Designing a minibinder against a bacterial DNA alkylation repair protein

Target, a bacterial DNA alkylation repair protein: MVKTLAPDIHLADHHNYVALIEALWQLPHREEKYIAIRLARRFKPFITPASLPLYERLIRDGAWWDFTDEITTHLVGSVLNHHPHQTWPTLDRWLHDPDLWIRRAALLAQNRLKSHTDPRKLFAYCLHLAHEDELFIRKAFGWALREYARTNPDAVRNFLNTHADTLSPLSIREASKHLNI

Starting binder: MEKIKEIFSDIVKLVKNFFGSNEKIDEKIEKFEKKVAEAMEDGDPFTEEVADLMVDLIEELFKN

In silico complex, binder last:
């Protein structure tokens, strides 16, 4: 039980956070899933490694890019940024998951981290998934590198040039939209 | 319009199931029902403002 949270945290413990978000997620309307995500983002003290199983379940159940990207960039990315040693093992496992939405989340987890991005992990993840035919993975590949290029264009340019013979033309094109290559 | 009312009704049912039902909870639900109704007066679709009001209700109850 987390004692460092707001004064009435007895009702706001981690178990209740998970239960509440899952109850919202199960409501019948698509808008209620967005409400669940917005509420999950509000309770910042619970955006910790202990919540990664919840976020994984939501990504699997949503099974579409809009839920995946929202949960990943705002929730998973925040956990990674604040708890990297506890989070990287989860993302390494996600990289090998049979669910494409979970693999996409592993790629996009650093999309909002800018200078806090670990480029060795980003590039290793990209290379691991470079041969996939799945469109949503190829698009995520390009997007993740394009976002990091806003912070470190030379690193992305070097990566693309070094691996030009193994990367798909789509992935190169998407990643280099704002680069001179 | 009818979808937003359904969503709010779902939220109210969830709130009562999760937090129980008493005068304090009913007062907070009524307060936010009025706020949602005011936000809908222009005939706007489900907006970020309406979503935030529903989240505000839940967050207020979750903290208490």
């Amino acid at each position: 039980m987390v004692k460092t949270l707001a004064p009435d945290i007895h009702l706001a413990d981690h178990h209740n956070y998970v239960a509440l978000i899952e109850a919202l997620w199960q409501l019948p309307h698509r808008e209620e899933k967005y409400i669940a995500i917005r509420l999950a983002r509000r309770f910042k003290p619970f955006i910790t490694p202990a919540s990664l199983p919840l976020y994984e379940r939501l990504i699997r159940d949503g099974a579409w890019w809009d839920f995946t990207d929202e949960i990943t960039t705002h929730l998973v990315g925040s956990v990674l940024n604040h708890h990297p040693h506890q989070t990287w093992p989860t993302l390494d496992r996600w990289l090998h998951d049979p669910d494409l939405w979970i693999r996409r989340a592993a790629l996009l987890a650093q999309n909002r981290l800018k200078s806090h991005t670990d480029p060795r992990k980003l590039f290793a993840y990209c290379l691991h998934l470079a041969h996939e035919d799945e469109l949503f993975i190829r698009k995520a590949f390009g997007w993740a590198l394009r976002e990091y290029a806003r912070t470190n264009p030379d690193a992305v340019r070097n990566f693309l040039n070094t691996h030009a013979d193994t990367l798909s033309p789509l992935s190169i094109r998407e990643a280099s939209k704002h680069l001179n290559i | 319009m009818e979808k937003i009312k359904e969503i709010f009704s779902d939220i109210v049912k969830l709130v009562k199931n999760f937090f129980g039902s008493n005068e304090k909870i009913d007062e907070k639900i009524e307060k936010f029902e009025k706020k949602v109704a005011e936000a809908m007066e222009d005939g706007d679709p489900f907006t970020e403002e309406v979503a935030d009001l529903m989240v505000d209700l839940i967050e207020e109850l979750f903290k208490n």

All structures and effects here are computed rather than measured, with each effect drawn from a comparison of predicted interfaces.

1. The first step is M54L/V55D/F62S/N64A. Binder Met54 rests on target Ile35, Val55 on target Ile35, Leu39 and Arg42, and Phe62 on a patch including Leu20 and Phe43; Asn64 has no steady partner. The predicted effect is strongly negative. The variant cannot be placed reliably on the target, probably because two hydrophobic anchors become polar at once.

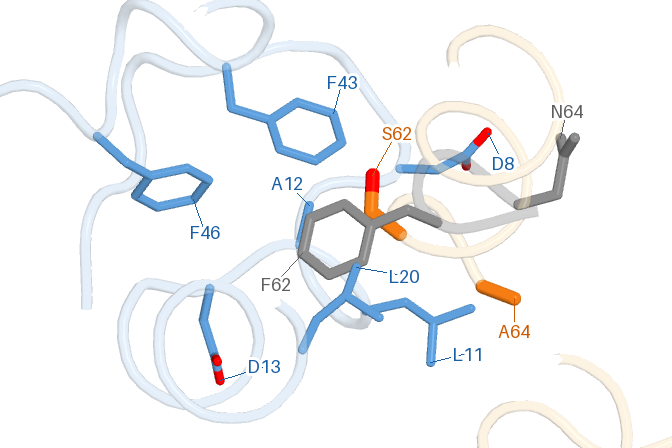
F62S/N64A overlaid on the earlier design's pose, with old side chains gray, new ones orange, and target residues including Leu20, Phe43 and Phe46 blue. Each close-up shows one of several predicted models, with close polar atoms joined by dashes; the discussion ignores those that don't recur across predictions.

2. The starting design is still the incumbent for F18L/E48A/M54L/V55I. Binder Phe18, in helix 1, covers target Asn16, Ala19 and Leu20; in helix 3, Glu48 grazes target Arg38, while Met54 and Val55 share target Ile35. Predicted binding is weaker. Leu18 keeps only target Leu20, and both Leu54 and Ile55 draw back from Ile35, suggesting that shape matters as well as hydrophobicity.

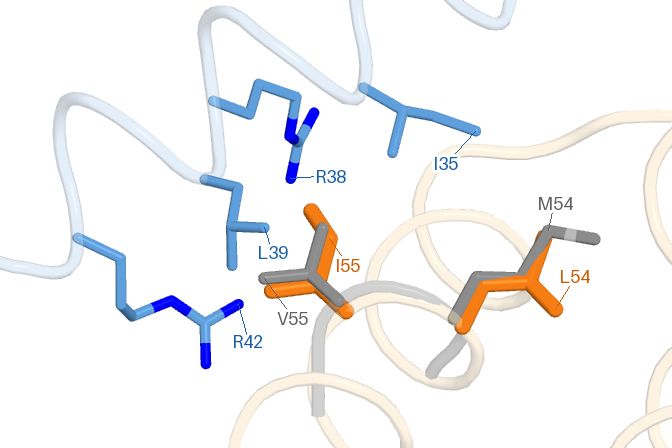
V55I/M54L beside target Ile35, Arg38, Leu39 and Arg42.

3. A51E/I58L/F62L alters helix 3, where Ala51 skims target Ile35 and Arg38, Ile58 meets target Leu20, Leu24 and Leu39, and Phe62 occupies its patch. These swaps are predicted to impair binding. Glu51 pairs with target Arg38, but binder Asp52 loses its salt bridge to Arg42. Leu58 gives up target Leu20, and Leu62 trades target Asn16, Tyr17 and Phe46 for Leu11 and Leu39, perhaps a poor exchange.

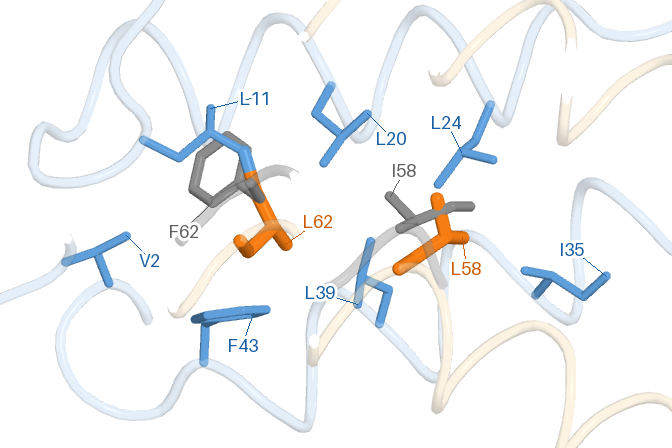
F62L/I58L among target Leu11, Leu20, Leu24, Leu39 and Phe43.

4. Next comes D10N/A51L/I58L. Binder Asp10 lies on target Leu27, close to the like charge of Glu32, while Ala51 and Ile58 sit as before. The predicted effect is positive, and this becomes the incumbent. Asn10 hydrogen-bonds to target Glu32, Leu51 reaches target Glu31 and Ile35, and binder Glu48 gains a salt bridge to Arg38. Relieving repulsion and filling space plausibly both help, though neither is tested alone.

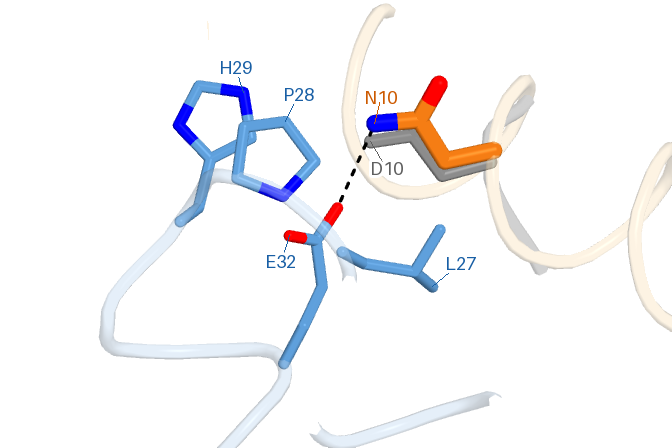
D10N with target Leu27, Pro28, His29 and Glu32.

5. In L14V/V50S/D52E, binder Leu14 starts against target Ala23, Leu24 and Leu27, Val50 has no lasting contact, and Asp52 pairs with target Arg38. Predicted binding comes out weaker. Val14 keeps the same partners and Glu52 bridges target Arg38 and Arg42, but binder Leu58 loses Leu24, and Phe62 loses target Asn16 and Tyr17. The cost may lie in that loosened packing.

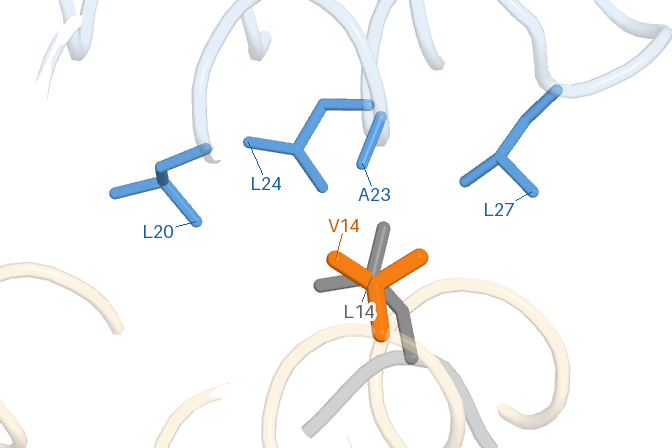
L14V facing target Leu20, Ala23, Leu24 and Leu27.

6. F18L/F19M/D52V/V55A involves both contact helices. Binder Phe18 lies on target Leu20 and its neighbours, Phe19 brushes that leucine, Asp52 pairs with target Arg38, and Val55 nestles among target Ile35, Arg38, Leu39 and Arg42. The step is predicted to impair binding severely. Met19 finds target Ile9, but Leu18 and Ala55 make only glancing contacts, and Val52 touches Arg38 without a complementary charge. Lost bulk and lost charge probably add up.

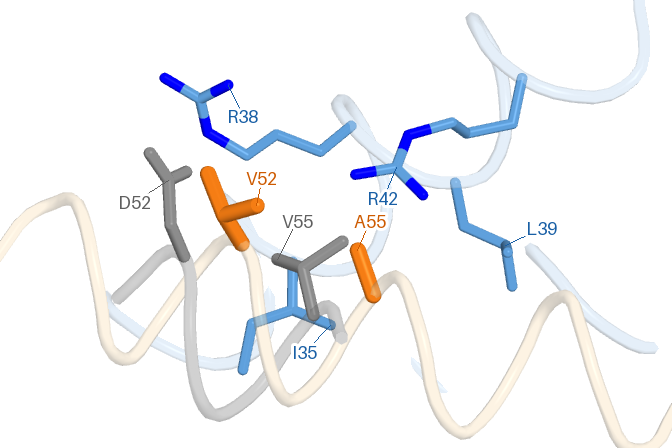
V55A/D52V against target Ile35, Arg38, Leu39 and Arg42.

7. The swaps are now E6K/L14V/F32Y/K63L. Binder Glu6 grazes target His29, Leu14 lies on target Ala23, Leu24 and Leu27, Phe32 in helix 2 has no steady contact, and Lys63 leans on target Phe43. Predicted binding is stronger, so all four carry forward. Lys6 settles against His29, Leu63 offers Phe43 a nonpolar partner, and binder Ile11 gains target Ile35, any of which could help. Val14, also present in step 5, may simply be tolerated.

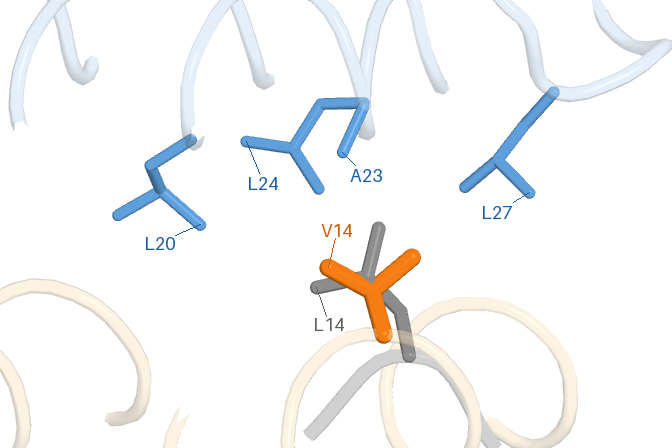
L14V with target Leu20, Ala23, Leu24 and Leu27.

8. I7Q/I11V/F62L/N64V follows. Binder Ile7 lies across target His29, Glu31 and Glu32, Ile11 meets target Ile35, Phe62 holds its patch, and Asn64 is free. The predicted effect is large and negative. Gln7 hydrogen-bonds to Glu31, but Val11 scarcely reaches Ile35, Leu62 sheds target Asn16, Tyr17 and Phe46, and binder Leu63 leaves target Phe43. The new bond apparently cannot repay thinner packing on both helices.

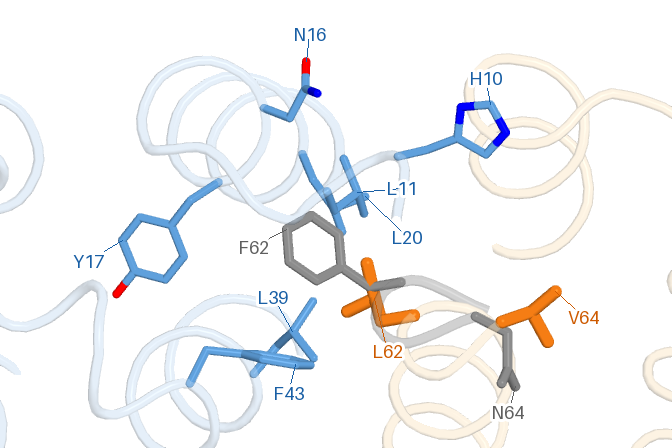
F62L/N64V near target Leu11, Asn16, Tyr17, Leu20 and Phe43.

9. I7V/D52E/V55A changes binder Ile7, by target His29, Glu31 and Glu32; Asp52, now bridging target Arg38 and Arg42; and Val55, packed beside those arginines. The combination is predicted to impair binding. Val7 and Glu52 retain their partners, whereas Ala55 only brushes target Ile35, Leu39 and Arg42. Losing the two methyl groups at 55 seems the likeliest cause.

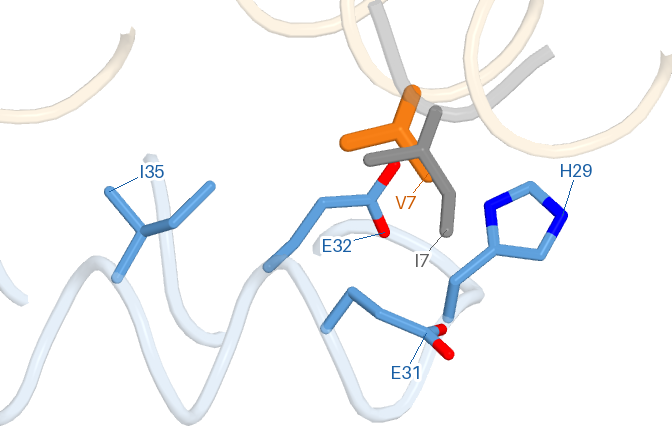
I7V beside target His29, Glu31, Glu32 and Ile35.

10. E59Y/F62L/L63Y reworks the end of helix 3, where all three old residues touch target Phe43 and Glu59 also forms a salt bridge with target Arg42. Predicted binding is weaker than the incumbent's. Both tyrosines preserve the packing, but that salt bridge goes and Leu62 covers less of the patch. Every variant with leucine at 62 has fallen behind, which suggests a preference for the ring, although this swap never appears alone.

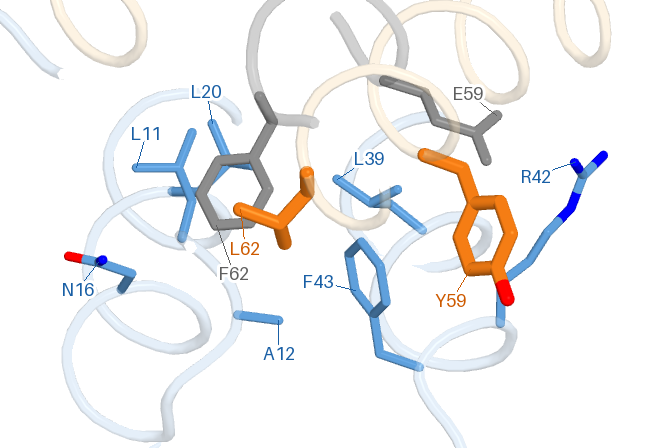
F62L/E59Y with target Leu11, Leu20, Arg42 and Phe43.

11. In E2S/F19A/E27K, binder Glu2 and Glu27 have no stable target contact, and Phe19 only skims target Leu20. The predicted effect is positive, giving a new incumbent. Ala19 lightly touches target Leu5 and Ile9, binder Phe18 gains target Ala23, and binder Phe46 regains target Ile35, while some other contacts lapse. The contacts do not clearly explain the gain; a small shift in pose or the reduced negative charge might.

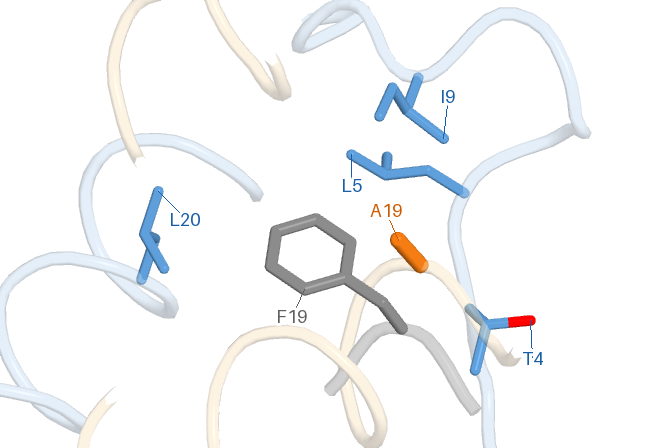
F19A near target Thr4, Leu5, Ile9 and Leu20.

12. The next step is I11V/F18Y/A19I/L61V. Binder Ile11 touches target Ile35, Phe18 covers target Ala19, Leu20 and Ala23, and binder Ala19 and Leu61 graze target Ile9. Predicted binding is essentially unchanged, and the incumbent stays. Val11 pulls back from Ile35, while Tyr18 lies against target Leu5, Ile9 and Ala19, hydrogen-bonding to the alanine's backbone. Gains and losses may cancel.

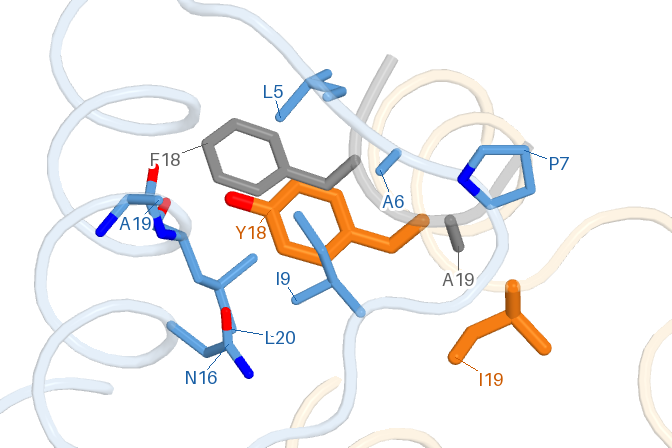
F18Y/A19I among target Leu5, Pro7, Ile9, Ala19 and Leu20.

13. E48N/D52V/E59N replaces three acids on helix 3: Glu48 pairs with target Arg38, Glu59 with target Arg42, and Asp52 with both. Predicted binding is far weaker. Asn48 and Val52 have no steady partners, and Asn59 merely brushes target Leu39 and Arg42. Since every swap removes a salt bridge, the acids appear to matter as a group.

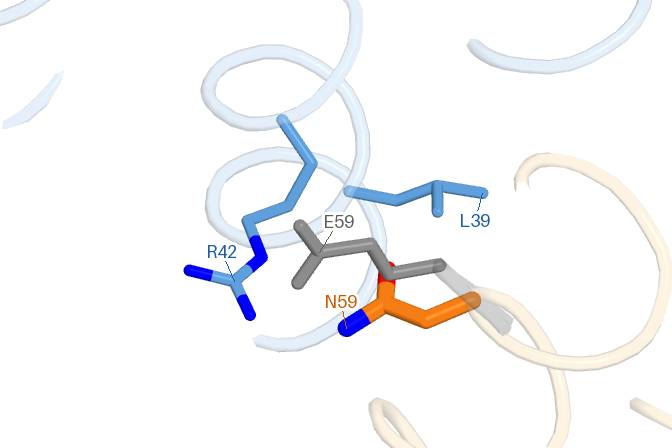
E59N beside target Leu39 and Arg42.

14. E59A/L63K/N64L alters the binder's tail, where Glu59 pairs with target Arg42, Leu63 rests on target Arg42 and Phe43, and Asn64 grazes target His10. The predicted effect is about neutral, and the swaps are not kept. Positions 59 and 63 largely disengage and binder Asp52 loses Arg42, but Leu64 tucks against target Leu11, Phe43, Pro45 and Phe46. That hydrophobic contact may offset the lost salt bridges.

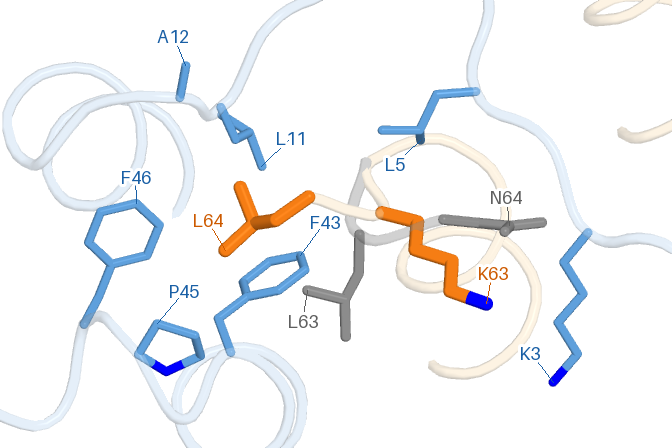
L63K/N64L with target Leu11, Phe43, Pro45 and Phe46.

15. In I7A/F18M/I25F/E48D, binder Ile7 starts on target His29, Glu31 and Glu32, and Phe18 on target Ala19, Leu20 and Ala23; Ile25 is free, and Glu48 pairs with target Arg38. The step is predicted to impair binding greatly. Asp48 keeps its bridge and Phe25 finds target Ile9, but Ala7 retains only Glu32, and binder Lys3 loses His29 and Glu31. Met18 gives up Ala23 and a backbone hydrogen bond to target Leu5. Helix 1 probably loosens at both ends.

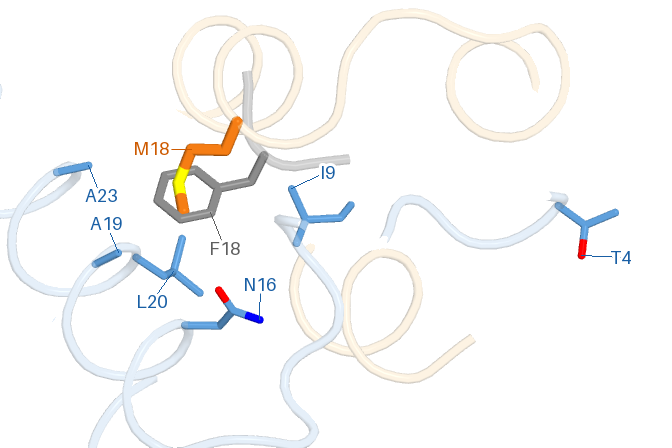
F18M near target Ile9, Ala19, Leu20 and Ala23.

The best design combines steps 4, 7 and 11, and its predicted binding is far stronger than the starting binder's: MSKIKKIFSNIVKVVKNFAGSNEKIDKKIEKYEKKVAEAMEDGDPFTEEVLDLMVDLLEELFLN

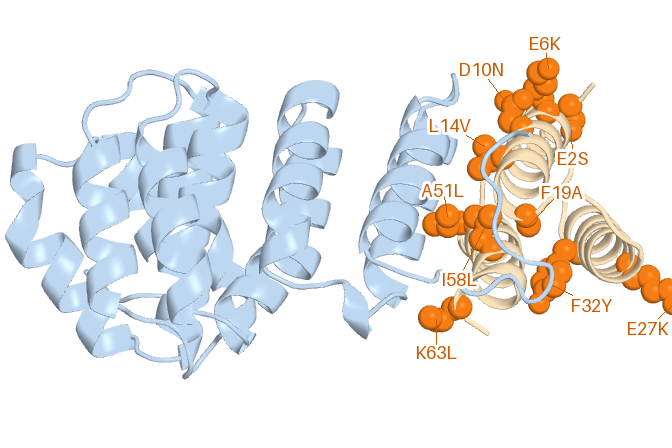
The final complex, with the target pale blue, the binder pale orange, and side chains that differ from the start as orange spheres.

The predictions favor two binder helices with closely fitted hydrophobic faces: Ile11, Leu51, Met54 and Val55 around target Ile35, aliphatic residues at 14 and 58 against the target's leucines, and Ile7 across target His29, Glu31 and Glu32. Aromatic rings appear preferable at binder 18 and 62, near target Leu20. Around this core, they favor acids at 48, 52, 56 and 59 facing target Arg38 and Arg42, Lys3 opposite target Glu31, and a neutral hydrogen-bond donor at 10 beside target Glu32. They argue against alanine at binder 7 or 55, polar residues at 55 or 62, losing either ring, and removing several interface acids together. Because the swaps always come in groups, each preference for a single position remains an inference.